How can a small protein grip a surface where aromatic rings and prolines lie among charged and hydrogen-bonding groups, many of them on loops? Covering nonpolar surface is generally favorable, but each polar group that loses its water needs a new partner. This is the problem posed by the target, an antitoxin SocA-like Panacea domain-containing protein from Leptospira.

The target sequence, which may be a single domain of the protein: MQKYEAITIFLLEHISDLSQTKWNKLLFFVDGAAQSYLSQQITDLKYIKLPYGPVPFDYSNKIQSMHYNKIIKREAVNGSFDNKIFIKKTANYEDQLLNVKTEFIDSNQILIIQKVIEVFKTWTANLLSDFSHELDAWKIPKMYSDIDLNTLKNDNYLKKKYNEPNFGNLLIKQ

The starting design, a 66-residue minibinder: MEEVLVILIDPFLLPSPMIRVPASRADAKAEEIVESVLRFSPGATIEIERAESEDGDRVIGVLVRR

A model of the two together, with the target as the first chain:
């Protein structure tokens, strides 16, 4: 199981309305926070600047791969003039979640993921996308270029939310 | 061989491919994507953007609006 798949299973514990757009942004914020507080992102994903905000490179295929490998259930939901893709739990979810927590994500990485969820779990996909456009991480690179996750640590809103209650002191030093 | 990254940018229809193709085939791939989008969404507005990343990689963005 790859790290981005493990994070996805973990996100599903706390987020029932996990659209593809929300997934794109939450992975970006999780790896950004890991880069800021652990000096290393959790996944090996590349993030690129697109008009609608930062996304993992090739995100659509990654979601389809998780579905074909029975890691998640990909569900398309039709709207009036649009379709939305949602990431749902499988029938084996509880066993998958236990395995993720014990084999694929360490204690510091769990704390990072939990902090990002705490800050953003109630945010809509649109609000996450709009917020991503305000970040230097998105503004600085040219369109279609790689995003430097290190620029996320400079954002005053993220610094305030992630440091309550002094989050960095909770991480286990190596 | 020089490659071009062809990206479908459609927040509402998936899948949204990001495909590296030989430069000689890049325009044809973009046209194929446009035709596919219009087949499923005839009223869509499509903009083609040609760009270069900071690393000098050539990109064709197929931006879909509804």
């Amino acid at each position: 199981m790859q790290k981005y798949e493990a994070i996805t299973i973990f996100l599903l514990e706390h987020i029932s309305d996990l659209s593809q757009t929300k997934w794109n942004k939450l992975l970006f914020f999780v790896d950004g926070a890991a880069q800021s507080y652990l000096s290393q992102q959790i996944t090996d994903l590349k993030y690129i600047k697109l008009p609608y905000g930062p996304v993992p490179f090739d995100y659509s295929n990654k979601i389809q791969s998780m579905h074909y490998n029975k890691i998640i259930k990909r569900e398309a939901v039709n709207g009036s003039f649009d379709n939305k893709i949602f990431i749902k739990k499988t029938a084996n979810y509880e066993d998958q979640l236990l395995n993720v927590k014990t084999e694929f994500i360490d204690s510091n990485q769990i704390l990072i993921i939990q902090k990002v969820i705490e800050v953003f779990k109630t945010w809509t996909a649109n609000l996450l996308s709009d917020f991503s456009h305000e970040l230097d991480a998105w503004k600085i690179p040219k369109m279609y270029s790689d995003i430097d996750l290190n620029t996320l640590k400079n954002d005053n809103y993220l610094k305030k939310k992630y440091n309550e209650p002094n989050f960095g002191n909770l991480l286990i030093k190596q | 061989m020089e490659e071009v990254l062809v990206i479908l940018i459609d927040p509402f229809l998936l899948p949204s491919p990001m495909i590296r193709v030989p430069a000689s085939r890049a325009d044809a791939k973009a046209e194929e994507i446009v035709e596919s989008v219009l087949r499923f969404s005839p009223g869509a507005t499509i903009e083609i953007e040609r760009a270069e990343s900071e690393d000098g990689d050539r990109v064709i963005g197929v931006l879909v609006r509804r």

All structures and binding changes here are computational predictions, not laboratory observations. Each variant is made from, and compared with, the best design so far, called the incumbent.

What does Leu5Tyr/Pro15Thr do, changing the binder's first strand and the following loop? The predicted effect is strongly negative. Leu5 originally rests against target Phe57, and Pro15 grazes target Ser60 and Arg74, but the variant cannot be placed reliably. Tyrosine may crowd its neighbors, or losing proline may loosen the loop; the two effects cannot be separated.

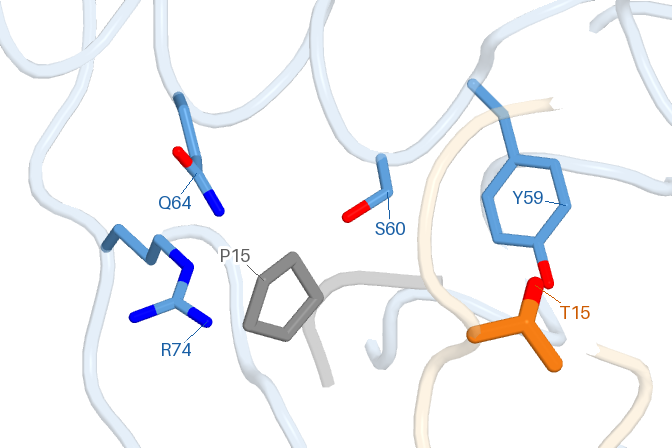
Pro15Thr near target Tyr59, Ser60 and Arg74, with the old side chain gray, the new one orange and target residues blue. These views use one predicted model apiece and draw its polar contacts as dashes; a bond that most other predictions lack is treated as absent in the text.

How does Val59Trp, on the fourth strand, fare? It scores far below the incumbent. Val59 packs against target Tyr144, and with tryptophan no dependable binding pose emerges. Both side chains are hydrophobic, so the likely trouble is fitting a large indole into a space suited to valine.

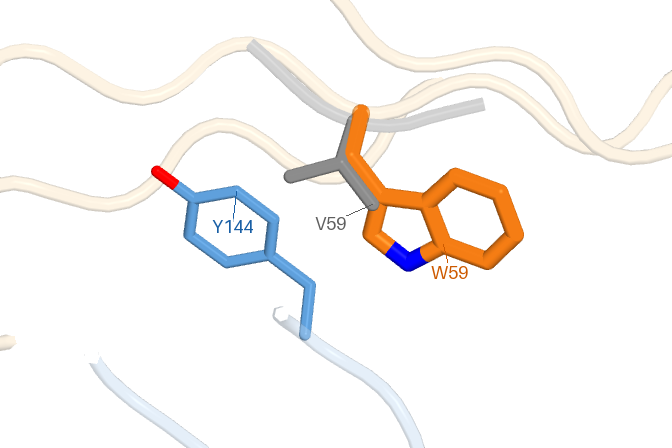
Val59Trp beside target Tyr144.

What happens when Phe12Asp turns a loop aromatic into an acid? Predicted binding is about unchanged, and the incumbent stays. Phe12 lies against target Asp82, whereas Asp12 hydrogen-bonds to the side chain and backbone of target Thr21 and packs against Lys84. Binder Leu13 also meets target Asn83, and the backbone of binder Val64 bonds to target Tyr52. These gains may merely offset the lost ring and the cost of dehydrating a carboxylate.

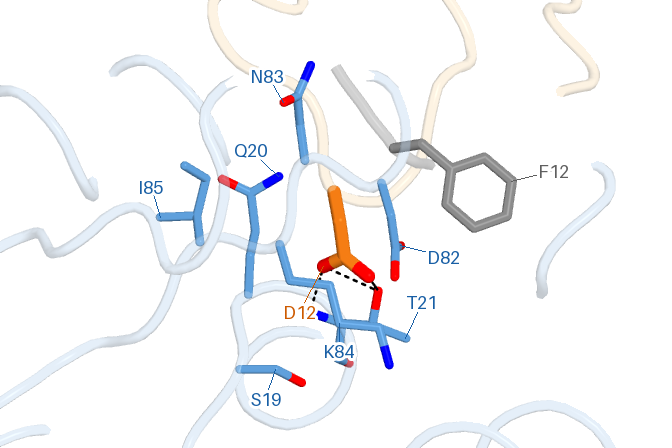
Phe12Asp among target Thr21, Asp82, Asn83 and Lys84.

What follows from Ser53Asp on the third strand? This variant is expected to be a much weaker binder. Ser53 sits against target Ser145, while the aspartate version has no trustworthy pose. Charge repulsion is a plausible cause, since binder Glu52, Glu54 and Asp55 already make this stretch acidic, and Asp55 lies close to target Asp146.

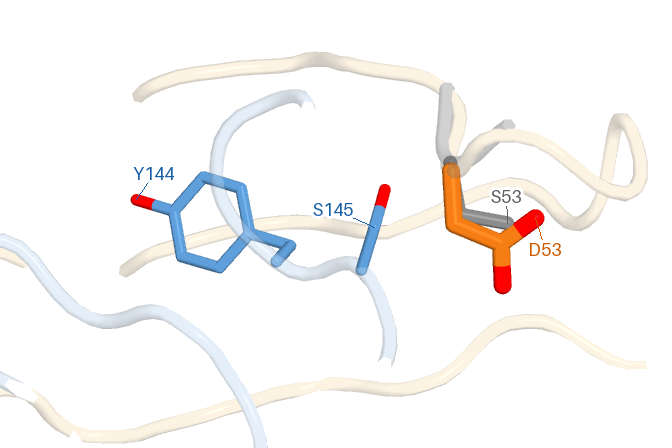
Ser53Asp beside target Tyr144 and Ser145.

What is the effect of removing a loop side chain with Leu13Gly? The modelled interaction gets stronger, and this variant becomes the incumbent. Leu13 has no steady partner, and Gly13 only brushes target Gln20, Lys84 and Ile85. Elsewhere, binder Leu63 gains packing with target Pro51 and binder Val64 a backbone hydrogen bond to target Tyr52, though binder Glu49 stops packing against target Tyr144. Glycine's backbone freedom may let the binder settle more comfortably.

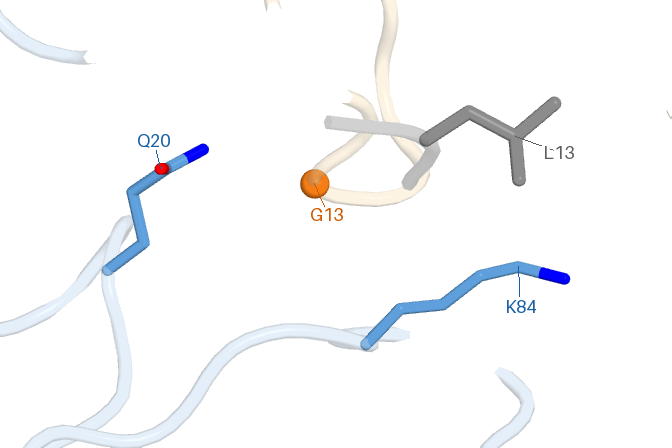
Leu13Gly near target Gln20 and Lys84.

Where does Ala51Glu, on the third strand, rank? It scores below the incumbent. Alanine and glutamate both pack against target Tyr144, so the contacts alone do not explain the drop. Perhaps the carboxylate loses water near the ring without finding a compensating partner.

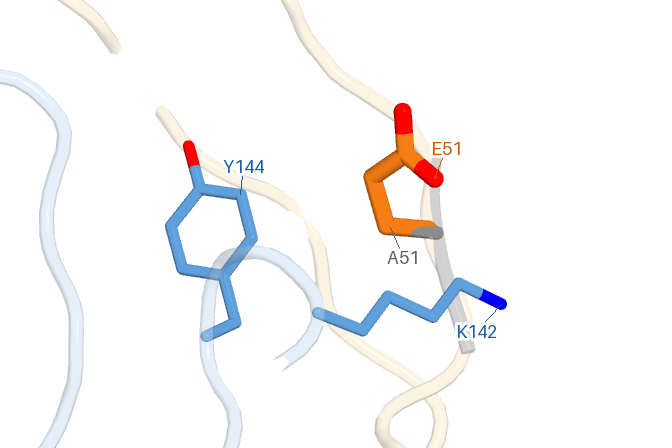
Ala51Glu beside target Lys142 and Tyr144.

What does neutralizing an acid on that strand with Glu49Gln do? The variant is predicted to bind far worse. Glu49 hydrogen-bonds to target Tyr144, and with glutamine the binder's placement becomes uncertain. The side chains are nearly the same size, which suggests that charge matters: a carboxylate generally accepts a stronger hydrogen bond from a tyrosine hydroxyl than an amide does.

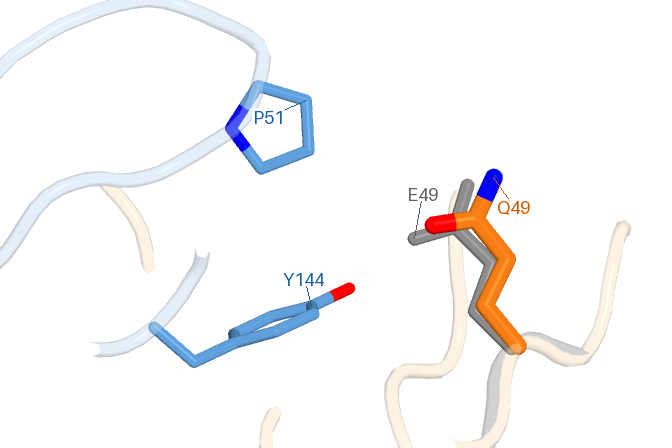
Glu49Gln near target Pro51 and Tyr144.

How does the design respond to Met18Val, in a loop? The modelled interaction gets much weaker. In the incumbent, Met18 reaches across target Ile48, Phe57, Asp58 and Tyr59, while the variant finds no convincing pose. Valine is short and branches next to the backbone, so it probably cannot span this largely nonpolar patch.

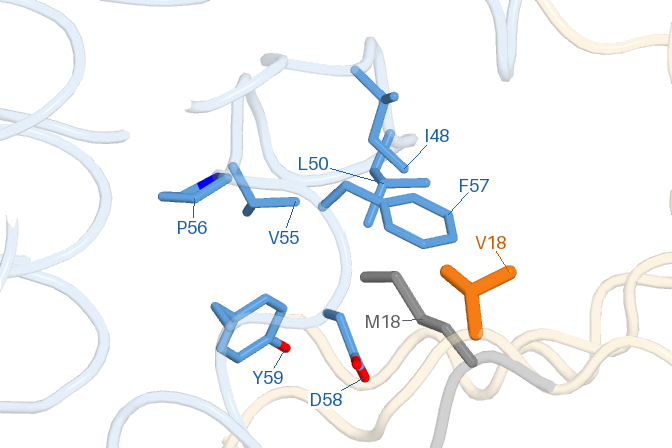
Met18Val among target Ile48, Phe57, Asp58 and Tyr59.

What about Ser16Arg, nearby in the loop? The predicted effect is large and negative. Ser16 packs against and hydrogen-bonds to target Tyr59, and its backbone bonds to target Ser60. Arg16 keeps only a glancing contact with Ser60, and new packing between binder Ile7 and target Leu50 does not make up the difference. Arginine seems too long for serine's close fit.

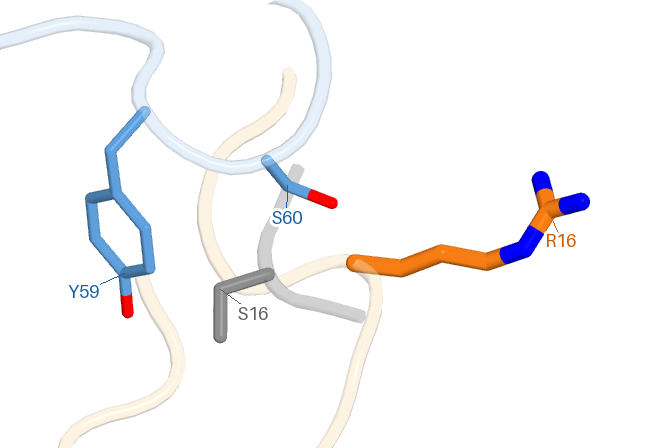
Ser16Arg beside target Tyr59 and Ser60.

And if the same position turns hydrophobic, through Ser16Leu? This too scores far below the incumbent, with no reliable pose. Leucine has no hydroxyl to offer target Tyr59. Since charged and nonpolar replacements both do badly, serine's small size, its hydrogen bond, or both appear to matter.

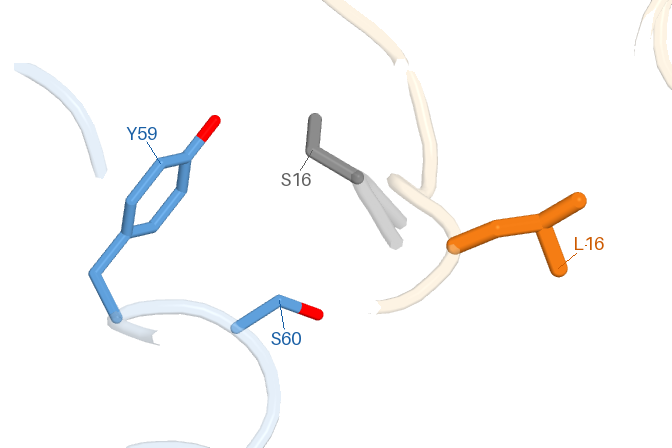
Ser16Leu beside target Tyr59 and Ser60.

What comes of Glu52Tyr/Leu63Ala, on the binder's third and fourth strands? The result is expected to be a far weaker binder. Binder Glu52 bonds through its backbone to target Lys142, and Leu63 covers target Pro51 and Tyr52; the variant's position is unresolved. Tyrosine could in principle keep a backbone bond, making the shortened leucine a natural suspect, but neither mutation is tested alone.

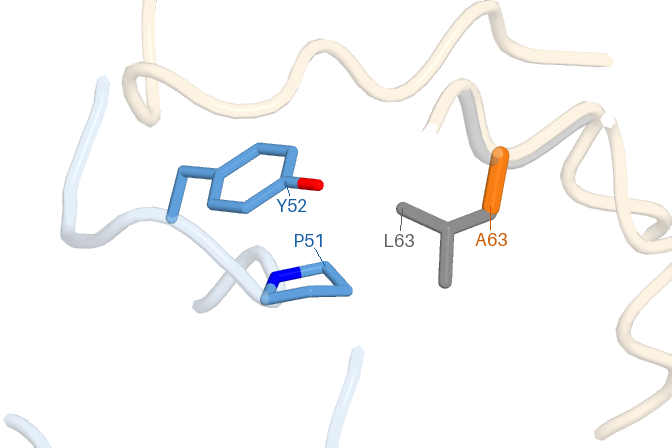
Leu63Ala beside target Pro51 and Tyr52.

How does Met18Pro change the picture? Predicted binding is much worse, and the complex has no well-defined arrangement. Proline probably lacks methionine's reach toward target Ile48, Phe57, Asp58 and Tyr59. It also restricts the backbone, which may distort the loop.

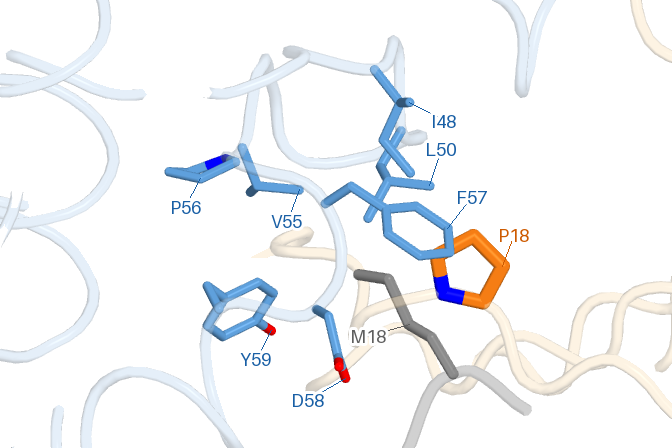
Met18Pro among target Ile48, Phe57, Asp58 and Tyr59.

How does Met18Leu compare with the incumbent? It scores far below. Methionine's broad contact shrinks to a light touch on target Phe57, and binder Ser16 loses its packing against target Tyr59. Taken together, valine, proline and leucine suggest that hydrophobicity is not enough here, and that the fit depends on a long, flexible, unbranched chain.

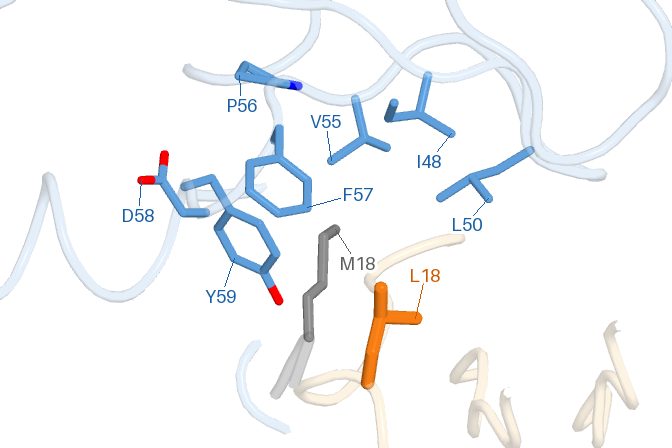
Met18Leu among target Ile48, Phe57, Asp58 and Tyr59.

What does Arg65Lys, near the binder's C-terminus, do? The predicted effect is positive, and the mutation is carried forward alongside Leu13Gly. Both side chains carry a positive charge and only skim target Tyr52, so the contacts offer no explanation for the gain.

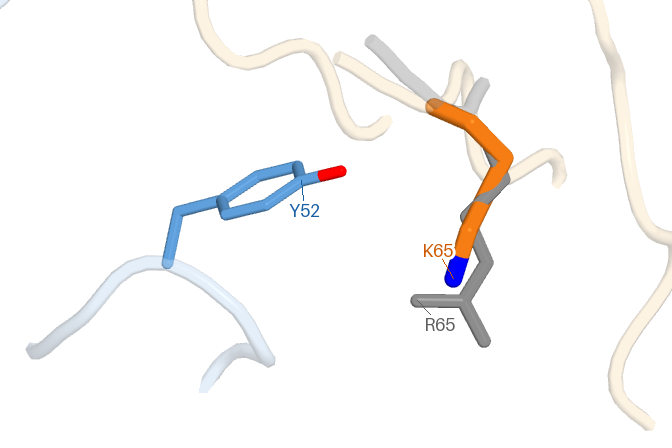
Arg65Lys near target Tyr52.

What is the outcome of Phe40Lys/Ser41Asp, where the binder's helix meets a loop? The variant is predicted to bind worse. Position 40 trades a faint contact with target Asn83 for one with Phe81, and Ser41's packing against target Phe81 fades to a graze. The pose shifts: binder Leu14 gains target Gln20 and Tyr59, and binder Pro15 gains target Leu50, while binder Leu5, Ile9 and Pro11 lose target Phe57, Leu50 and Tyr52, respectively. Aspartate may suit the aromatic neighbor poorly, though its effect is not isolated.

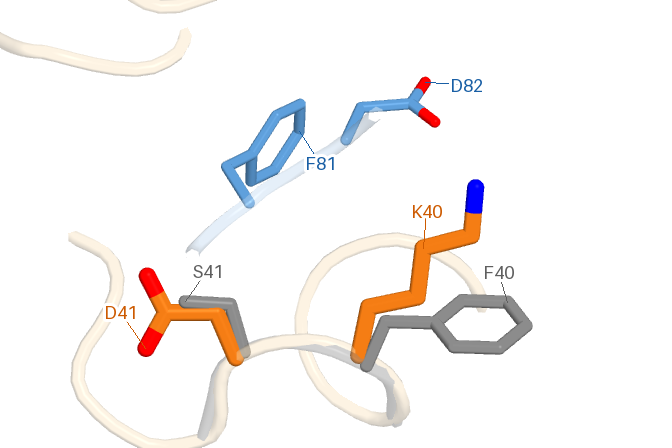
Phe40Lys/Ser41Asp near target Phe81 and Asp82.

How does Pro11Arg/Ser53Asn, changing a loop and the third strand, turn out? It is expected to be a stronger binder and becomes the incumbent. Pro11's packing against target Tyr52 gives way to a salt bridge between Arg11 and target Asp82. Where Ser53 meets target Ser145, Asn53 packs against target Tyr144 and hydrogen-bonds to its backbone.

The binder also shifts. Its Phe12 leaves target Phe81, gaining target Lys84 and a backbone bond to Thr21, and its Leu14 gains target Gln20, while its Leu5 and Ile9 lose target Phe57 and Tyr144, respectively. Arginine supplies a complementary charge, and asparagine offers hydrogen bonding without aspartate's charge, so either or both may be responsible.

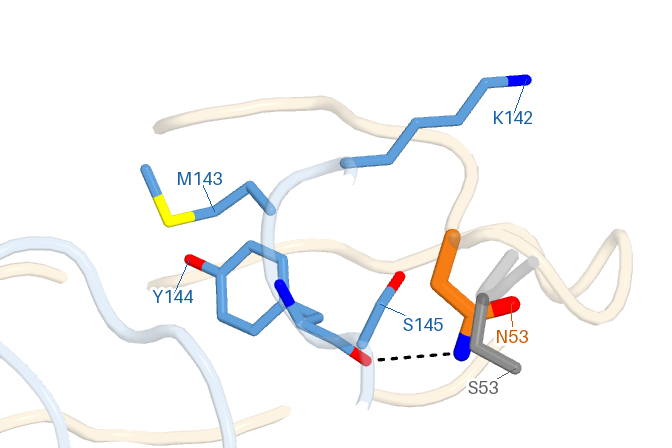
Ser53Asn beside target Lys142, Met143, Tyr144 and Ser145.

What does Phe40Lys do by itself in this incumbent's helix? The modelled interaction gets stronger, and the mutation is kept. Phe40 now packs against target Phe81, which Lys40 hardly reaches, so the contacts do not account for the improvement. The result casts suspicion on Ser41Asp in the earlier pair, although the sequence and pose have changed in between.

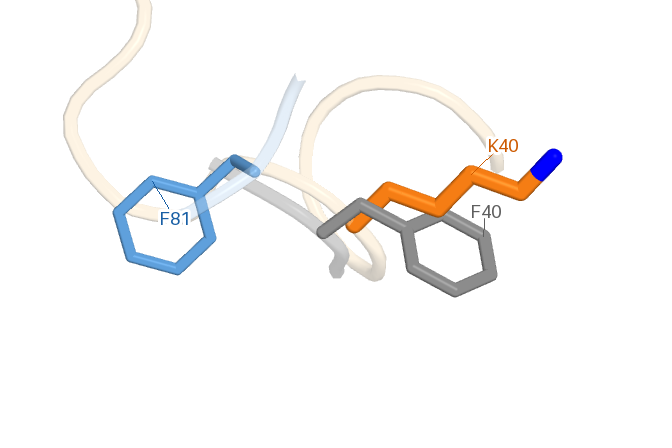
Phe40Lys beside target Phe81.

The best design overall carries Pro11Arg/Leu13Gly/Phe40Lys/Ser53Asn/Arg65Lys. It is predicted to bind far better than the start, with a confidently modelled interface.

Its sequence: MEEVLVILIDRFGLPSPMIRVPASRADAKAEEIVESVLRKSPGATIEIERAENEDGDRVIGVLVKR

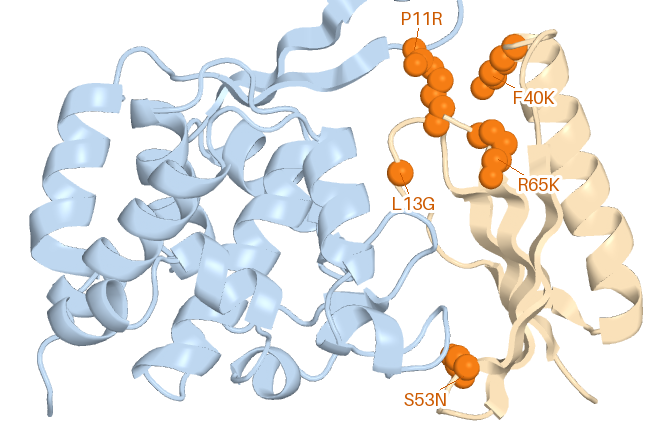
The final complex, with the target pale blue, the binder pale orange and side chains that differ from the start as orange spheres.

The predictions favor a binder that surrounds target Tyr144 with modestly sized nonpolar side chains (Ile7, Ala51 and Val59) and hydrogen-bonding partners (an acidic Glu49 and a neutral Asn53), while its Glu54 bonds to neighboring target Lys142 and Ser145. The target's Leu50, Pro51 and Tyr52 loop takes aliphatic packing from binder Ile9 and Leu63, plus a backbone bond from Val64. Binder Phe12, Leu14 and Pro15 cover the region around target Thr21 and Tyr59, and binder Arg11 and Arg66 pair with target Asp82 and Asp130, respectively.

They also favor glycine at binder position 13, serine at 16, methionine at 18 and lysine at 40 and 65. The preferences at 16 and 18 come from an earlier pose, however: in the final one, Met18 rests on target Tyr144 and Ser16 is no longer among the main contacts. The predictions argue against a bulky ring at binder position 59, acids at 51 and 53 and possibly 41, neutralizing Glu49, enlarging Ser16, and replacing Met18 with a branched or cyclic side chain.